The target was a Fido domain-containing protein from an Armatimonadota bacterium.

Target sequence: MIHYLTVQDVLWINQEVTKRVNDFKFAQLEEATYAQYAYGKSKDVLNQAAQFLATFMKLKPFTSGNRATAFIAALTFLKMNGFELALPPEKAQQWVEDILEKRRTPIEAIKEIAIPHPPAHLKPIVRTIVHELIEQYEDTVNALVES

Starting minibinder: MSERSKRKIRYLVAAALLRAFDPEEVDTYEELYEKALKYVKRQLAKEGDDDVDEEDLEEFIEIYILEELEYLIENGEGDKVRRERFRRILEDAQ

In silico complex, binder last:
Amino acid sequence: MIHYLTVQDVLWINQEVTKRVNDFKFAQLEEATYAQYAYGKSKDVLNQAAQFLATFMKLKPFTSGNRATAFIAALTFLKMNGFELALPPEKAQQWVEDILEKRRTPIEAIKEIAIPHPPAHLKPIVRTIVHELIEQYEDTVNALVES
Amino acid sequence: MSERSKRKIRYLVAAALLRAFDPEEVDTYEELYEKALKYVKRQLAKEGDDDVDEEDLEEFIEIYILEELEYLIENGEGDKVRRERFRRILEDAQ
């Protein structure tokens, strides 16, 4: 079963990375959040994460912090769904910039860092994963909020 | 009220609650409700959606506040003080 972020989760992530509640465009927020979904034979966590990241960065639903929100949300989606991240914190800003500048496709970039992780007995807890990622990638998050 | 409008109000209530729980600002359900109503009305007006029936708006705001409080209680791991405040406000609404 694939676990998905809710719109409420995305709102909360944006507040956590920017330290404030930002206005948003309803249609863009809904479309960006729903970019996670795939059905039947199209279900593929890595492809879904890539689509989520790319669509969110394109649509920019918030007045602030869209890139940082998309980064944390896509990585959260990966960790919720049985992947760990081989992405050193000091390389994360360049990793995001390579995607934004189209030097790498989102799927290529995600495949490079996504490591299958054996399923745990515990349910994924979105808020815990998000806090861990923000702490781990603090410098990148701050740089993306400023951009 | 359309399903699209209900979803919009649900998201706006979620955002309103995030704004209302800056530490130590909201202690009662009545205060939370009034802040959420003010915020949701303001946001709907900005988007030109101010032709929403007032009775429906008030009803659905309350429904969505209660839903969001329950969500935050169940999914707010790592902040037990905040979850206890949410529980007290939820009980106050009953």

All structures and binding outcomes here were computed, and none has been measured.

## Trial 1: D53E and E77D

Changing two binder loop residues, D53E and E77D, was predicted to be neutral, so the starting design remained the running best. Position 53 had no consistent target contact with either side chain. Glu77 had rested against target Ile125, whereas the shorter Asp77 only grazed target His131.

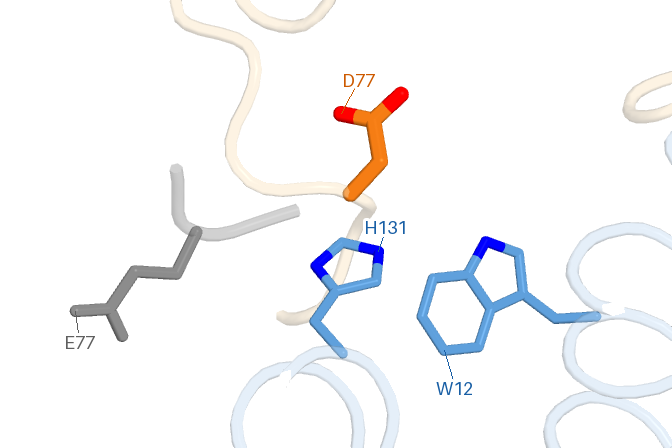
E77D near target Trp12 and His131, with the old binder overlaid on the new pose; the old side chain is gray, the new one orange and target residues blue. Only one of the repeated predictions is pictured each time, with dashes for its possible hydrogen bonds; the text goes by what most predictions agree on, which may be fewer bonds.

## Trial 2: R4L and L72E

R4L in helix 1 and L72E in helix 3 were expected to hurt, and were dropped. Leu4 lay against target Phe26, as the arginine had. Glu72 turned a marginal contact with target Arg127 into a salt bridge, and binder Glu68 gained a hydrogen bond to target Gln8. These added contacts did not explain the decline.

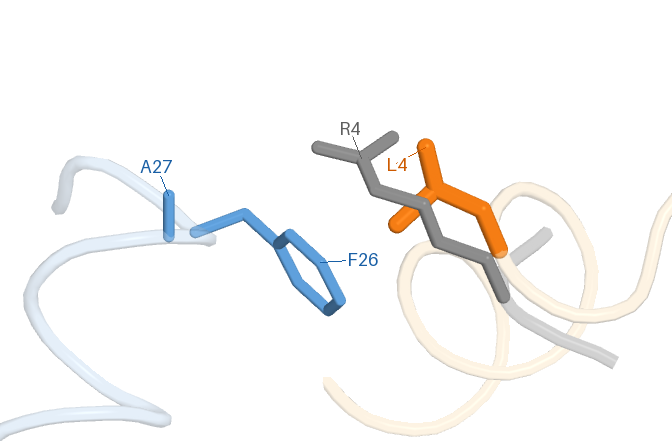
R4L with target Phe26 and Ala27.

## Trial 3: R7Y and E47D

With R7Y in helix 1 and E47D in helix 2, the design scored far below the running best and was discarded. No reliable binding pose emerged. Binder Arg7 had lain against target Phe26 and formed a salt bridge with target Glu30, which tyrosine cannot do. That was a plausible cause, although Glu47, at the edge of target Phe24 and Phe26, had also been shortened.

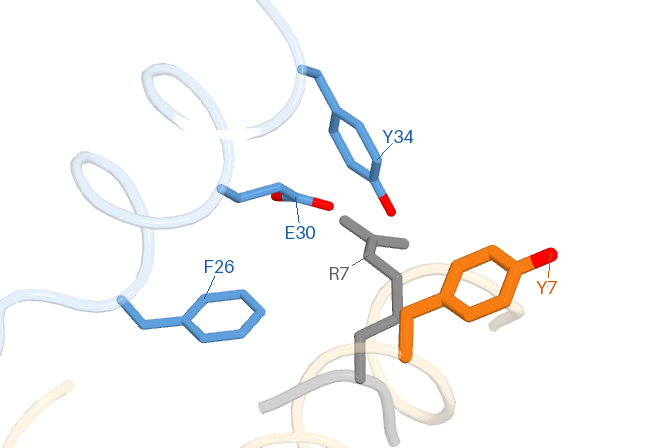
R7Y with target Phe26, Glu30 and Tyr34.

## Trial 4: R19Y and K46E

R19Y in helix 1 and K46E in helix 2 were predicted to be strongly deleterious and were not kept. The binder's placement became uncertain. Its Arg19 had contacted target Val21, and its Lys46 had formed a salt bridge with target Asp23. Reversing that charge may have turned attraction into repulsion, though the ring at position 19 could also have contributed.

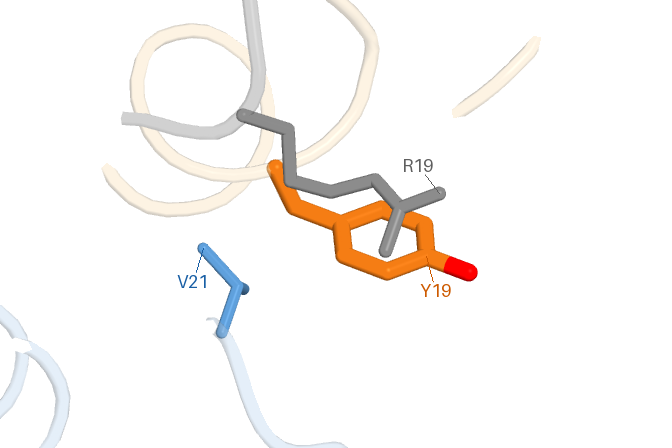
R19Y with target Val21.

## Trial 5: K8V and Y11M

The helix 1 changes K8V and Y11M were expected to hurt greatly, leaving the running best in place. Val8 still met target Phe26. Met11 kept the tyrosine's contacts with target Val7, Phe24 and Phe26 and reached Leu29, but lost the packing and hydrogen bond with Glu30. Binder Arg4 and Arg7 left Phe26, while positions 15, 18 and 19 gained contacts, suggesting that the helix had shifted.

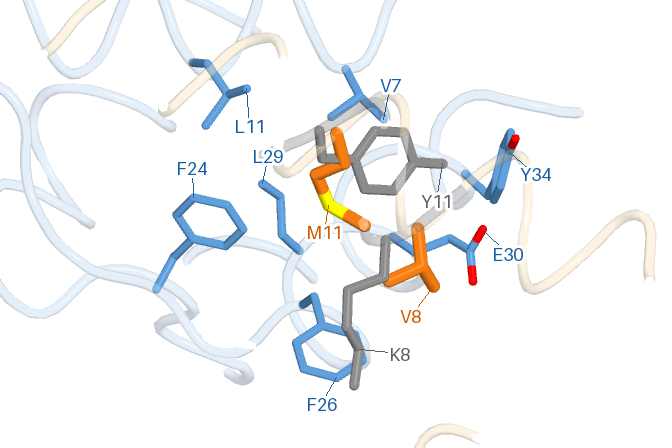
Y11M and K8V with target Val7, Leu11, Phe24, Phe26, Leu29, Glu30 and Tyr34.

## Trial 6: R19F and E68L

Pairing R19F in helix 1 with E68L in helix 3 scored far below the running best, and the pair was set aside. The complex could not be modelled with confidence. Binder Arg19 had rested on target Val21, while Glu68 had only brushed target Gln8. An aromatic ring might fit poorly at position 19, or the loss of polar groups might have mattered.

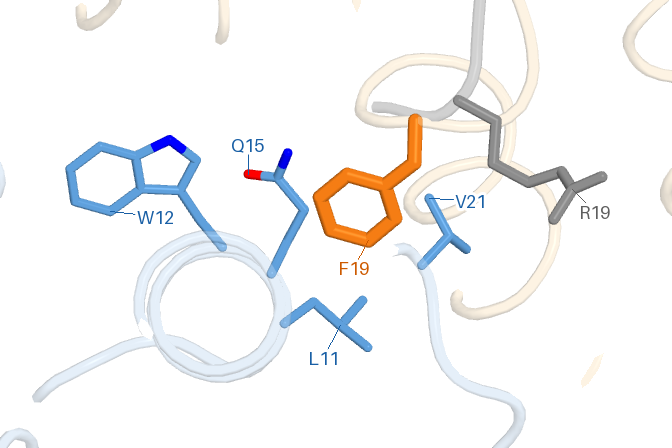
R19F with target Leu11, Trp12, Gln15 and Val21.

## Trial 7: R7H and L18I

R7H and L18I, both in helix 1, were predicted to be highly deleterious and were discarded. There was no dependable pose to inspect. Histidine, shorter and mostly uncharged, was unlikely to replace the salt bridge from binder Arg7 to target Glu30. Isoleucine branches nearer the backbone than leucine, which may have disturbed position 18's fit against target Leu11 and Trp12.

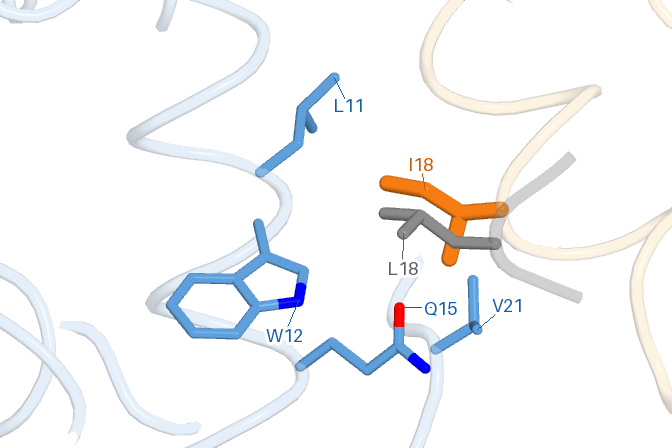
L18I with target Leu11, Trp12, Gln15 and Val21.

## Trial 8: A14F and E77D

A14F in helix 1 and the loop change E77D were predicted to be beneficial, and this design became the running best. Ala14 had scarcely reached target Gln8 and Leu11, whereas Phe14 packed against both and against Trp12. Binder Leu18 lost contact with Leu11, but Glu68 now packed and hydrogen-bonded with Gln8, and the binder's Gly76 backbone hydrogen-bonded to Trp12.

Asp77 gave up target Ile125 and only skimmed Arg127. Since E77D had been part of a neutral pair in trial 1, the likelier source of the gain was the ring covering a largely hydrophobic patch on the target helix.

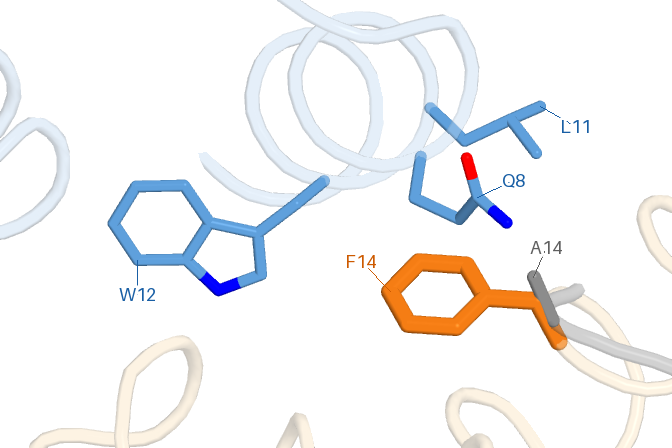
A14F with target Gln8, Leu11 and Trp12.

## Trial 9: R19K and R83E

R19K in helix 1 and R83E in helix 4 scored level with the running best and were not adopted. Lys19 preserved the contact with target Val21. Binder Arg83 had sat near the like-charged target Arg127, while Glu83 found no lasting partner. Removing that repulsion brought no net gain, and the Gly76 hydrogen bond to target Trp12 disappeared.

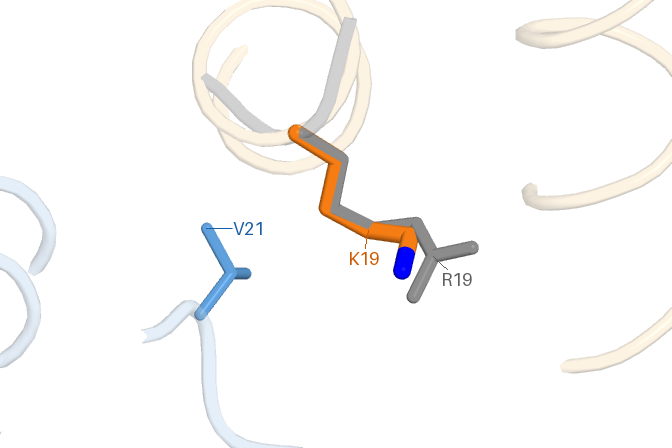
R19K with target Val21.

## Trial 10: D22K and R83P

The loop change D22K, with R83P in helix 4, was expected to hurt and was dropped. Lys22 made fuller contact with target Gln15 than the aspartate had, and Pro83 had no regular target contact. Binder Phe14 and Gly76 both lost their interactions with target Trp12. Proline may have distorted helix 4, though its effect was not separated from the lysine's.

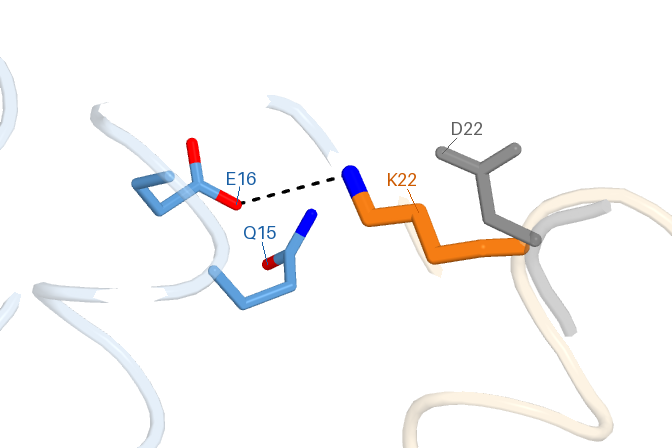
D22K with target Gln15 and Glu16.

## Trial 11: F14A and D77S

The reversion F14A, combined with D77S, scored far below the running best and was not retained. Ala14 lost target Trp12 and hardly reached Gln8 and Leu11, while binder Glu68 stopped packing against Gln8. Ser77 packed against target Arg127 and hydrogen-bonded to its backbone, and binder Leu18 regained Leu11. These gains apparently could not replace the ring.

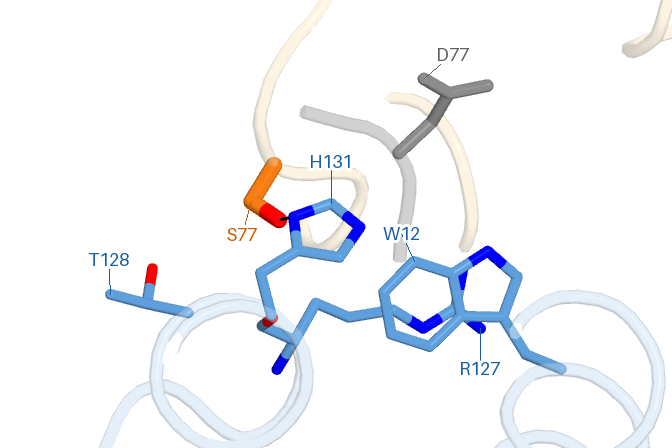
D77S with target Trp12, Arg127, Thr128 and His131, with the old binder overlaid on the new pose.

## Trial 12: R10Y and Q43T

R10Y in helix 1 and Q43T in helix 2 were predicted to be severely deleterious, so the running best stood. The binder could not be placed reliably. Its Arg10 had only grazed target Gln8, and its Gln43 target Asp23, so the old contacts did not account for so large a drop.

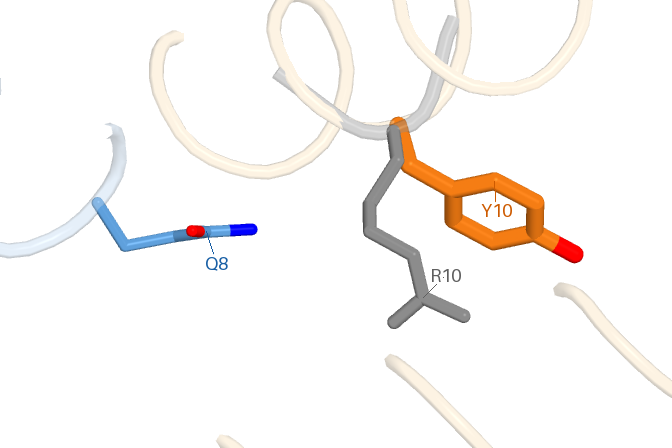
R10Y with target Gln8.

## Trial 13: K8M and E68R

A large loss was predicted for K8M in helix 1 with E68R in helix 3, and neither was kept. Met8 maintained contact with target Phe26, but Arg68 lost the glutamate's packing and hydrogen bond with target Gln8. Hydrogen bonds from binder Tyr71 to target Asp9 and from Gly76 to Trp12 also vanished. Although binder Gln43 gained one to target Asp23 and Arg83 moved away from target Arg127, the helix 3 side of the interface seemed to have loosened.

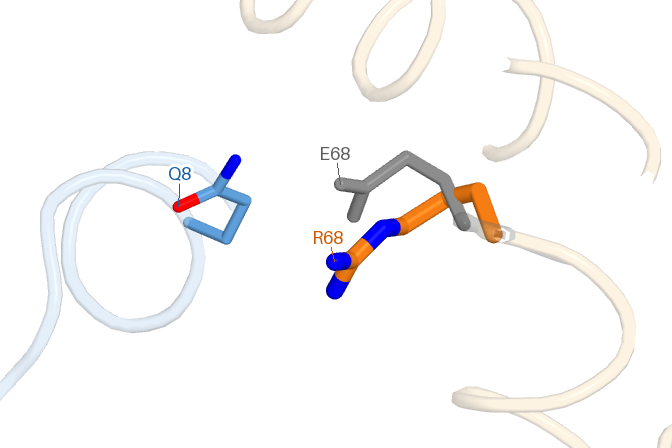
E68R with target Gln8.

## Trial 14: R19L and D77S

Together, R19L and D77S were predicted to be neutral and were not carried forward. Leu19 sat against target Val21, Ser77 remained at the fringe of target Arg127, and binder Leu18 recovered target Leu11. That serine was tolerated here pointed to F14A as the main cause of the drop in trial 11.

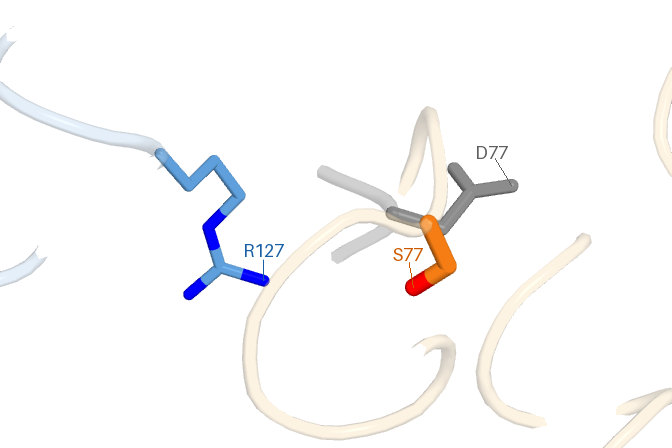
D77S with target Arg127.

## Trial 15: L12F and R83L

With L12F in helix 1 and R83L in helix 4, the design scored above the running best and replaced it. Phe12 met target Phe24 as leucine had, perhaps with a broader surface. Leu83 had no persistent target contact and removed the positive charge near target Arg127. Binder Glu47 gained a hydrogen bond to the backbone of target Phe26, and Arg82 a salt bridge with target Glu16, while the Gly76 bond to Trp12 was lost.

Neither change was isolated. Charge removal alone seemed an incomplete explanation, since the pairs containing R83E and R83P had not helped.

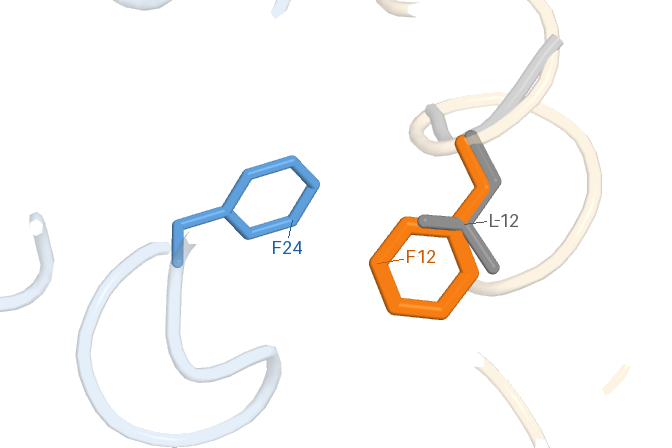
L12F with target Phe24.

## Trial 16: R10L and A15S

R10L and A15S in helix 1 were expected to hurt and were left out. Position 10 stayed marginal to target Gln8, as did position 15 to Val21 and Phe24, with serine also brushing Asn22. Binder Leu18 gained target Leu11 and Val21, and Arg19 hydrogen-bonded to the Val21 backbone. Possibly outweighing this, binder Glu68 lost its packing against Gln8, and Arg82 its salt bridge with Glu16.

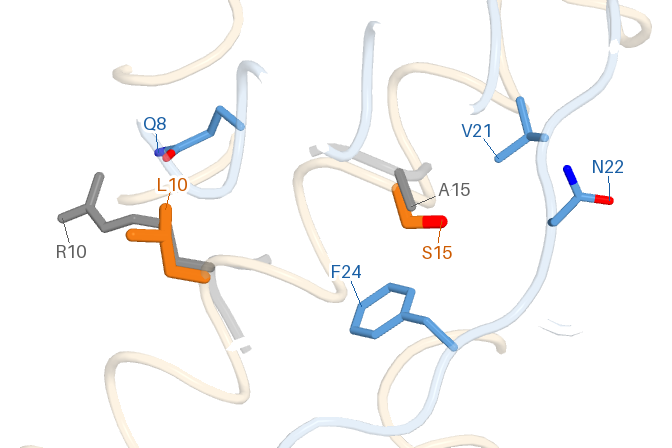
A15S and R10L with target Gln8, Val21, Asn22 and Phe24.

## Trial 17: K8R and D22R

K8R in helix 1 and the loop change D22R scored below the running best and were discarded. Arg8 stayed against target Phe26. Where Asp22 had no stable contact, Arg22 packed against target Lys19 and hydrogen-bonded to its backbone. The salt bridge from binder Arg82 to target Glu16 was again lost, which may have cost more than the new contact supplied.

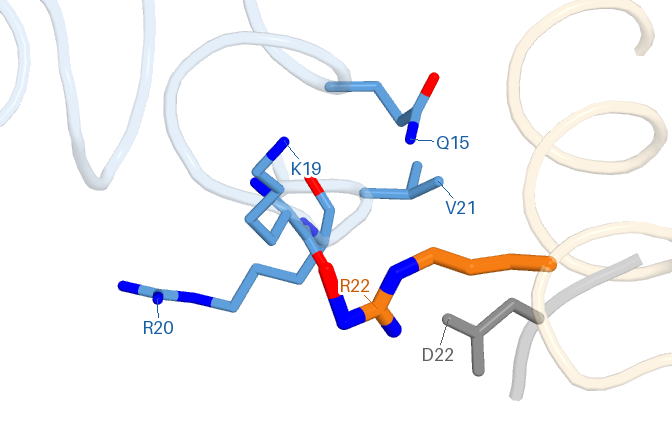
D22R with target Gln15, Lys19, Arg20 and Val21.

## The overall best design

The best design came from trial 15. It carried L12F, A14F, E77D and R83L, and scored far above the start, with a confidently predicted interface.

Final sequence: MSERSKRKIRYFVFAALLRAFDPEEVDTYEELYEKALKYVKRQLAKEGDDDVDEEDLEEFIEIYILEELEYLIENGDGDKVRLERFRRILEDAQ

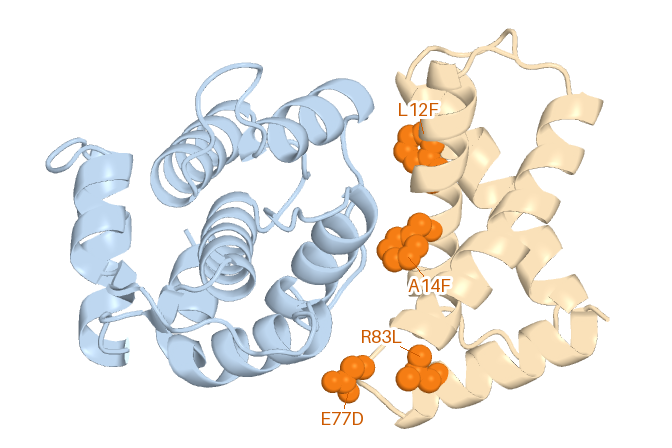
The final complex, with the target pale blue, the binder pale orange and side chains that differ from the start as orange spheres.

## What the target wanted

The predictions favored a binder helix that covered both the target's Gln8, Leu11 and Trp12 patch and its Phe24 and Phe26 loop. The clearest preference was for a large hydrophobic ring at binder position 14, with Leu18 alongside on Trp12. Tyr11 spanned target Val7, Phe24, Phe26 and Glu30, and Phe12 met Phe24. The long side chains of binder Arg4, Arg7 and Lys8 lay against Phe26. Against target Val21, position 19 tolerated arginine, lysine or leucine.

Around this core, the favored design paired binder Arg7, Lys46 and Arg82 with the target's acidic Glu30, Asp23 and Glu16, respectively. Binder Tyr11 hydrogen-bonded to Glu30, Gln43 to Asp23, Glu47 to the Phe26 backbone, Glu68 to Gln8 and Arg82 to Gln15. Position 77 appeared permissive.

The predictions disfavored designs that shrank Phe14, replaced Arg7, Lys8, Tyr11 or Glu68, reversed the charge of Lys46, or introduced an aromatic at 19, a positive charge at 22 or proline at 83. Each of these changes came with a partner, so the individual warnings remained inferences. A new salt bridge or hydrogen bond at the rim was not enough by itself to improve predicted binding.